# Nanobody mutations against an Actinomycetes DUF6879 domain-containing protein

Target sequence: MGTPLTNEKFEDLLAAATSSAVHLELRDAYMADASFVAWLETGDVSTDANDEWWISTVGKAVSRGVDVRRARIVSEPLSDYTRWLWECTDSVNLTAGEQVRWLPRHRSAGLLTPPSDFWVFDSAVLVWNHFAGDGEWAGNEVTRDKSLVAQCSTAFAAVWQRAIDHGEYRPS

Starting nanobody (VHH): QLQLVESGGGLVQAGGSMRLSCAASGTIINYAVGWHRQAPGKQRELVAKIIGGRTDYDDSVKGRFTISRDNTKNTVYLQMNSLKVEDTAVYYCAAYVGRYIPSSYWGQGTQVTVSS

Folding the sequences together gives this model.
Amino acid sequence: MGTPLTNEKFEDLLAAATSSAVHLELRDAYMADASFVAWLETGDVSTDANDEWWISTVGKAVSRGVDVRRARIVSEPLSDYTRWLWECTDSVNLTAGEQVRWLPRHRSAGLLTPPSDFWVFDSAVLVWNHFAGDGEWAGNEVTRDKSLVAQCSTAFAAVWQRAIDHGEYRPS
Amino acid sequence: QLQLVESGGGLVQAGGSMRLSCAASGTIINYAVGWHRQAPGKQRELVAKIIGGRTDYDDSVKGRFTISRDNTKNTVYLQMNSLKVEDTAVYYCAAYVGRYIPSSYWGQGTQVTVSS
Repeated sequence: MGTPLTNEKFEDLLAAATSSAVHLELRDAYMADASFVAWLETGDVSTDANDEWWISTVGKAVSRGVDVRRARIVSEPLSDYTRWLWECTDSVNLTAGEQVRWLPRHRSAGLLTPPSDFWVFDSAVLVWNHFAGDGEWAGNEVTRDKSLVAQCSTAFAAVWQRAIDHGEYRPS
Repeated sequence: QLQLVESGGGLVQAGGSMRLSCAASGTIINYAVGWHRQAPGKQRELVAKIIGGRTDYDDSVKGRFTISRDNTKNTVYLQMNSLKVEDTAVYYCAAYVGRYIPSSYWGQGTQVTVSS
């Protein structure tokens, strides 16, 4: 237990990707940081150094032609955390070159998804993202198992097809 | 990549005080930063966390430990007072970001040994 992994593994996987990087997010809250606390207090959505790092890192992959997509399954009414994410998506994720879609959980009936958040790179490398019950980061796990990769790719595609493009999503 | 290096550990008598430092290779103002500890045979546990100006502590250390941050030095501190033998552990500093990709940066750890 306690298998913390570093985001150097993420950076290496993204740097090696040639065609796609897809990410499924399943939680209504993740780890708070100082920018989230500032948003709670004042509504501030200014970008920070972590945002700049993300924009640069993903932007390099997008410049090479990697198709980067993010699907967020969320409960409505949005938590403070996911409302903050929604408010920051234009200036961070879209600026980085990601495509972002949202799926309200009440509209997800009939979809089967894995229990944990994940990335799939090039339809070949699956990265599980693990969180503790309180939202603390618990590490990630990398696999190239063809069956798991295929199942997660299928789950992502099904969510993506039903999800609402960020530009059209109006959360309640 | 952000690198974290802990220092300040060592041997101290019960009832004593010790201050741990976590030096970061870059700007940490926007991270959540936590101190964890792992005693022999036990799982790693969070003992203190700082996010912006807010702090949070495990019940076992409340009133005895204080986490603080100096953003100009990119350093986070853990002041440990009224140390007990059960505080003996390897202490790890960790910085967390989860908005985009969940990730954490961990130091190598510093040993704290509290003698009776």

The site on the target combines hydrophobic residues, including Phe10, Trp53, Trp54, Trp84, Phe131 and Trp137, with acidic ones such as Asp33, Asp48 and Asp51. The nanobody's CDR3 contacts the aromatic residues, CDR1 lies by target Asp48 and Asn50, and CDR2 reaches target Val37 and Glu41. Numbering is sequential along each chain and follows no antibody scheme.

All structures and outcomes here come from computed predictions, and no affinity has been measured. Each design is compared with the parent sequence, meaning the best one up to that point.

## Ser104Leu

Ser104 in CDR3 only grazes target Leu5 and Trp137. Replacing it with leucine is predicted to be beneficial, and the mutation is carried forward. Leu104 rests against Trp137, probably covering ring surface that serine is too small to reach. Binder Asn30 also gains hydrogen bonds to target Ser35 and Asp48.

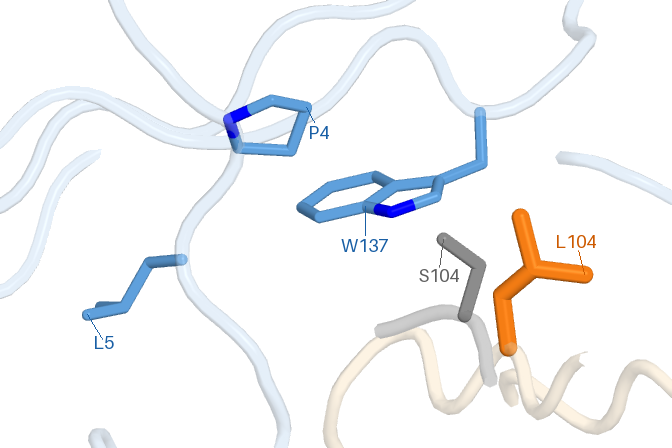
Ser104Leu beside target Leu5 and Trp137, with the old side chain in gray, the new one in orange and target residues in blue. These views use one predicted model apiece and draw its polar contacts as dashes; the text goes by what most predictions agree on, which may be fewer bonds.

## Leu104Glu

Glutamate replaces the leucine lying against target Trp137. This design is a far poorer predicted binder, so leucine stays. No reliable binding pose emerges, perhaps because a carboxylate is costly to bury against an aromatic ring on an already acidic surface.

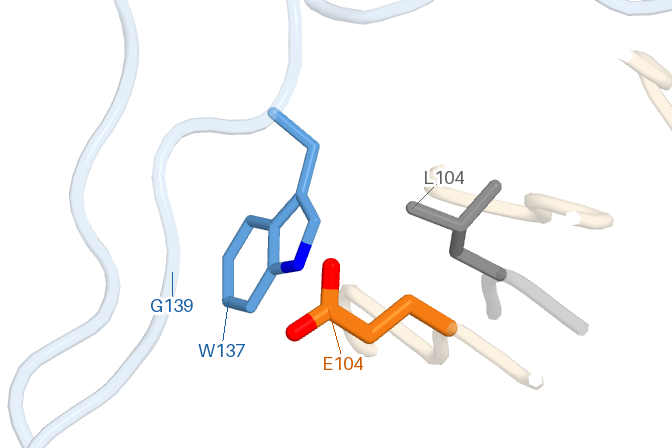
Leu104Glu with target Trp137 and Gly139.

## Ala32Asn

Binder Ala32 in CDR1, in marginal contact with target Ala32, Asp33 and Ala34, becomes asparagine. The mutation is predicted to be strongly deleterious and is dropped. The complex cannot be modelled with confidence; one possibility is that the target loop leaves little room for a larger side chain.

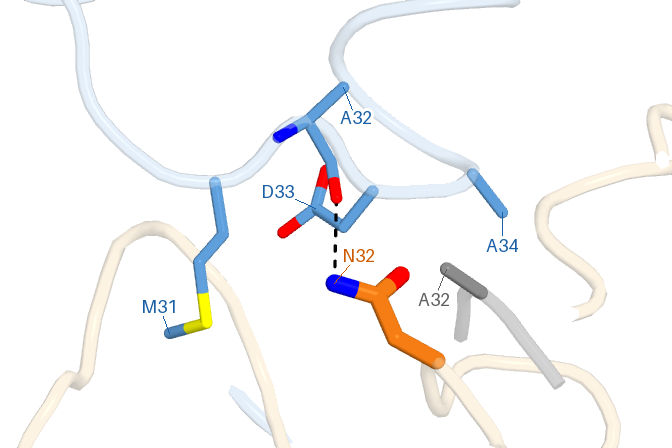
Binder Ala32Asn beside target Met31, Ala32, Asp33 and Ala34.

## Ala32His

The same binder alanine, at the edge of target residues 32 to 34, now becomes histidine. By the score, the design is far inferior, and alanine is retained. Again there is no dependable pose. Both replacements are larger and more polar than alanine, so either crowding or burial of polar atoms could be responsible.

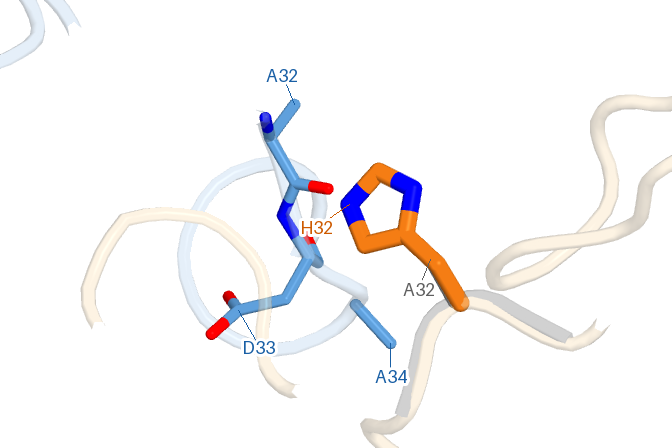
Binder Ala32His superimposed on the parent's pose, with target Ala32, Asp33 and Ala34.

## Leu104Ile

Binder Leu104, which contacts target Trp137, is exchanged for its isomer isoleucine. The result is a poorer predicted binder and is not kept. Ile104 still meets Trp137, but binder Asn30 loses its hydrogen bonds to target Ala34, Ser35 and Asp48. Branching nearer the backbone may shift how the nanobody sits, although the local contacts do not show how.

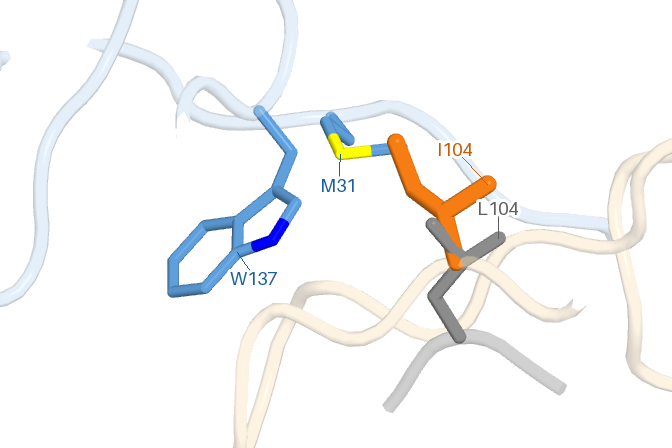
Leu104Ile with target Met31 and Trp137.

## Pro102Tyr

Pro102 in CDR3 sits against target Phe131 and Trp137. Tyrosine here is predicted to be highly deleterious, and proline remains. The nanobody can no longer be placed reliably. Tyrosine may be too bulky, and it also removes proline's restraint on the loop backbone.

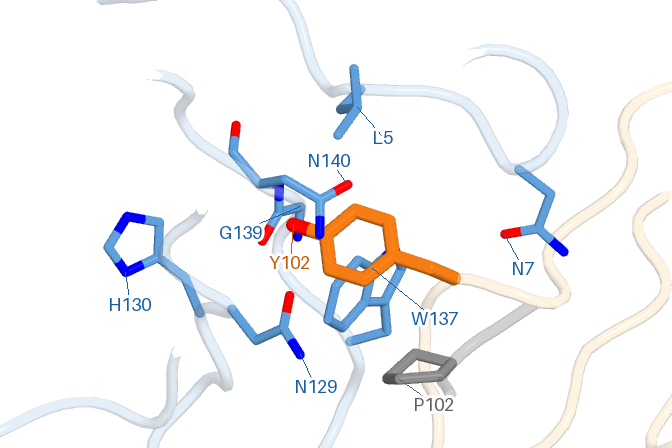
Pro102Tyr superimposed on the parent's pose, with target residues including Leu5, Asn129 and Trp137.

## Asn30Ser

Asn30 in CDR1 hydrogen-bonds to target Ser35 and Asp48, presses against Asp48, and shares a backbone hydrogen bond with target Ala34. With serine in its place, the design is superior by the score and becomes the parent sequence. Ser30 keeps these hydrogen bonds without the packing against Asp48, suggesting that a shorter polar group fits more easily. The gain comes despite the loss of a salt bridge between binder Lys49 and target Glu136.

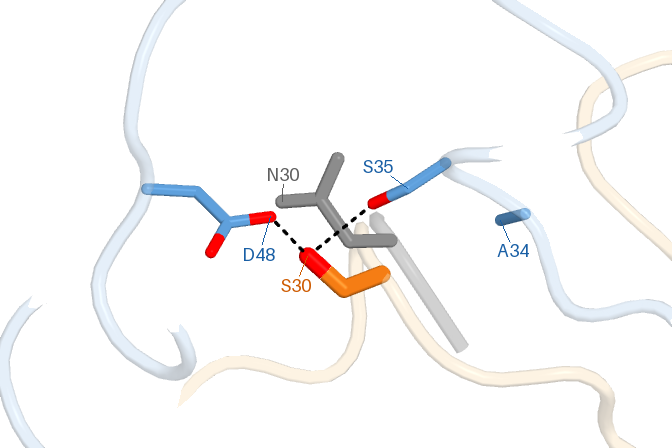
Asn30Ser with target Ala34, Ser35 and Asp48.

## Tyr96Ala

Tyr96 in CDR3, which lies against target Met31 and Trp137, is cut back to alanine. This makes a much poorer predicted binder, so tyrosine stays. Ala96 reaches Met31 but not Trp137, and binder Ser30 loses its hydrogen bond to target Ser35. Removing the ring probably leaves a gap in the hydrophobic packing.

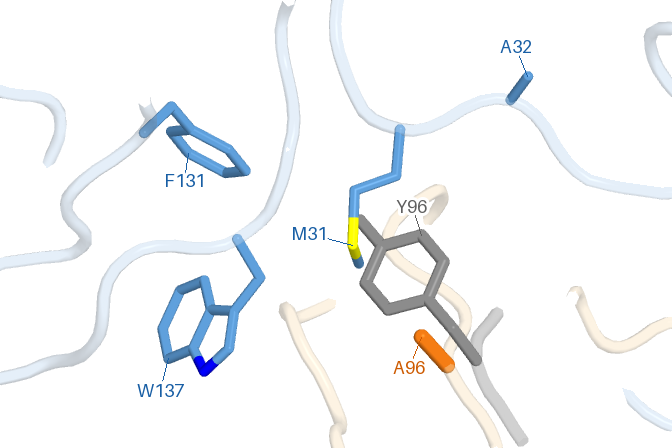
Tyr96Ala with target Met31, Phe131 and Trp137.

## Arg99Phe

Arg99 in CDR3 forms a salt bridge with target Asp51 and runs alongside target Trp84, Leu85 and Cys88. The phenylalanine design is far inferior by the score and is discarded. It yields no trustworthy pose. A rigid, uncharged ring cannot replace the salt bridge and may not fit where a flexible chain does.

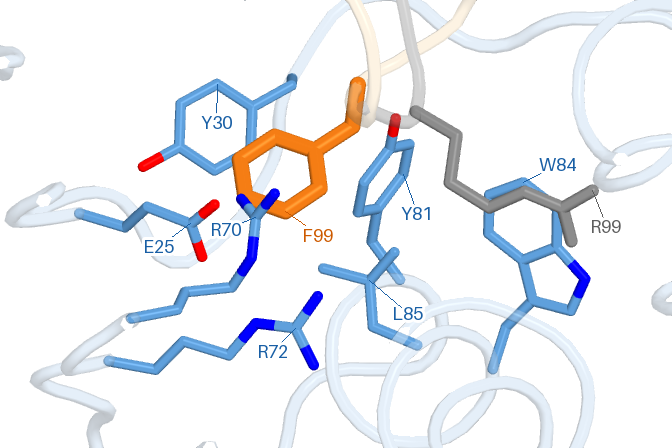
Arg99Phe with target residues including Arg70, Tyr81, Trp84 and Leu85.

## Pro102Met

Methionine takes the place of the binder proline that contacts target Phe131 and Trp137. The mutation is predicted to be strongly deleterious, leaving the parent sequence unchanged. Met102 trades both rings for target Phe10, while binder Ser30 loses hydrogen bonds to target Ala34 and Ser35. Together with the tyrosine result, this suggests that proline's compact shape or backbone restraint matters more than hydrophobicity alone.

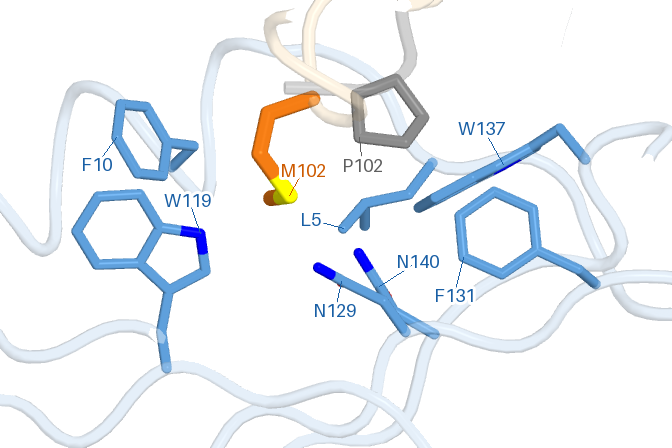
Pro102Met with target residues including Phe10, Phe131 and Trp137.

## Ile51Tyr

Ile51 in CDR2 rests on target Asp33, Ala34 and Val37. Tyrosine gives a poorer predicted binder and is not adopted. Tyr51 contacts target Ala32, Asp33 and Val37, and binder Ser30 loses its hydrogen bonds to target Ala34, Ser35 and Asp48. The larger ring may push the neighbouring CDR1 out of position.

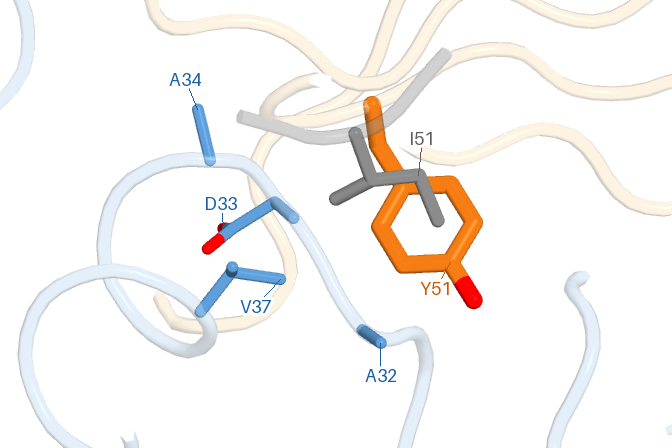
Ile51Tyr with target Ala32, Asp33, Ala34 and Val37.

## Arg99Lys

Binder Arg99, paired with target Asp51 and flanked by target Trp84, Leu85 and Cys88, becomes lysine. The mutation is predicted to be beneficial and joins the parent sequence. Lys99 keeps the salt bridge and the contacts with Trp84 and Cys88. Binder Tyr100 and Ile101 now reach target Asn93 and Trp53 respectively, and binder Lys49 pairs again with target Glu136. A slimmer cation may let CDR3 settle more closely.

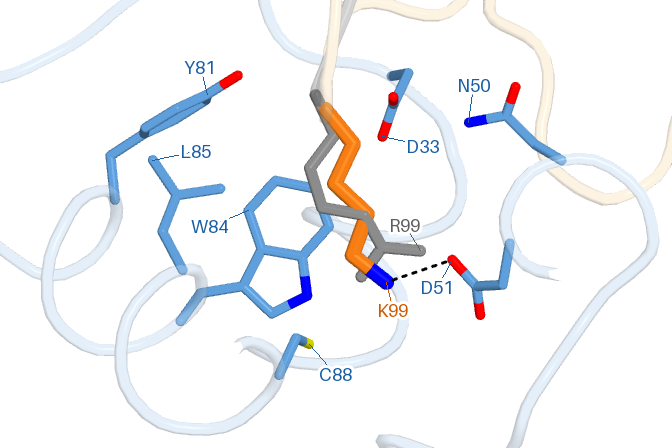
Arg99Lys with target residues including Asp51, Trp84, Leu85 and Cys88.

## Tyr96Phe

This mutation removes the hydroxyl from binder Tyr96, which touches target Met31 and Trp137. The design is inferior by the score, and tyrosine is kept. Phe96 retains both contacts, though binder Val97 loses touch with target Asn50. The hydroxyl appears to matter, but no hydrogen bond to the target explains why.

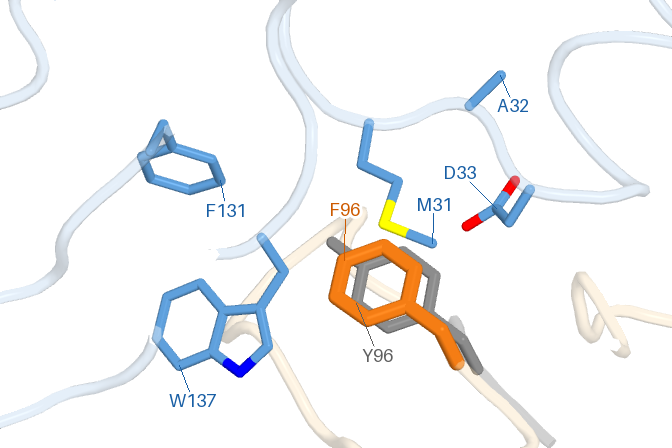
Tyr96Phe with target residues including Met31, Asp33 and Trp137.

## Ile51Val

Binder Ile51, against target Asp33, Ala34 and Val37, is shortened by one carbon to valine. The change is predicted to be neutral, and the parent sequence keeps isoleucine. Val51 touches the same residues, so the extra carbon seems to contribute little.

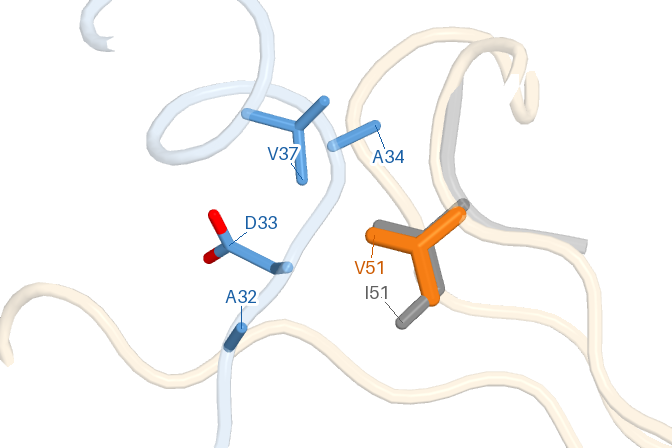
Ile51Val with target Ala32, Asp33, Ala34 and Val37.

## Tyr100Leu

Tyr100 in CDR3 contacts target Asn50, Asp51, Trp54, Val92 and Asn93, and hydrogen-bonds to Asp51 and, through its backbone, to target Arg70. Leucine here makes a better predicted binder and is carried forward. Leu100 keeps only Trp54, Val92 and the backbone bond to Arg70, while binder Lys99 now packs against Asp51 as well as pairing with it. Leucine may supply the useful hydrophobic contact while leaving more room for that charge pair.

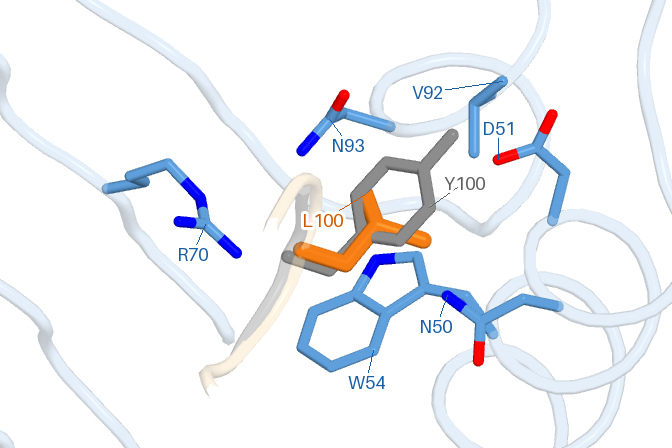
Tyr100Leu with target residues including Asp51, Trp54, Arg70 and Val92.

## Asn30Ser + Arg99Lys + Tyr100Leu + Ser104Leu

The best design overall carries these four mutations. It is far superior to the starting nanobody by the score, and its interface is predicted with confidence.

Final sequence: QLQLVESGGGLVQAGGSMRLSCAASGTIISYAVGWHRQAPGKQRELVAKIIGGRTDYDDSVKGRFTISRDNTKNTVYLQMNSLKVEDTAVYYCAAYVGKLIPSLYWGQGTQVTVSS

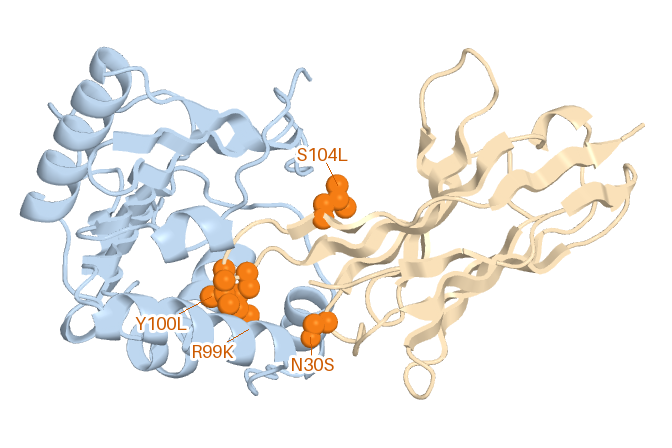
The final complex, with the target in pale blue, the nanobody in pale orange and the mutated side chains as orange spheres.

## What the predictions favor for this target

CDR3 carries most of the modelled interface. The predictions favor a flexible cation at binder position 99 to pair with target Asp51, with lysine ahead of arginine. They favor leucine over tyrosine at 100, against target Trp54 and Val92. Binder Tyr96, Pro102 and Leu104 gather around target Trp137, and each is preferred to every alternative tried.

Beside target residues 33 to 37, the predictions favor modest side chains on the binder: a hydrogen-bonding serine at 30, alanine at 32, and isoleucine or valine at 51. Binder Ile101 sits among target Phe10, Trp53, Trp54 and Trp119, binder Arg54 pairs with target Glu41, and the backbone of binder Gly98 bonds to target Asp33, but these positions are untested.

The changes to avoid in the binder are larger polar residues at 32, tyrosine at 51, loss of the ring or hydroxyl at 96, an uncharged ring at 99, bulky replacements for Pro102, and glutamate or, less severely, isoleucine at 104.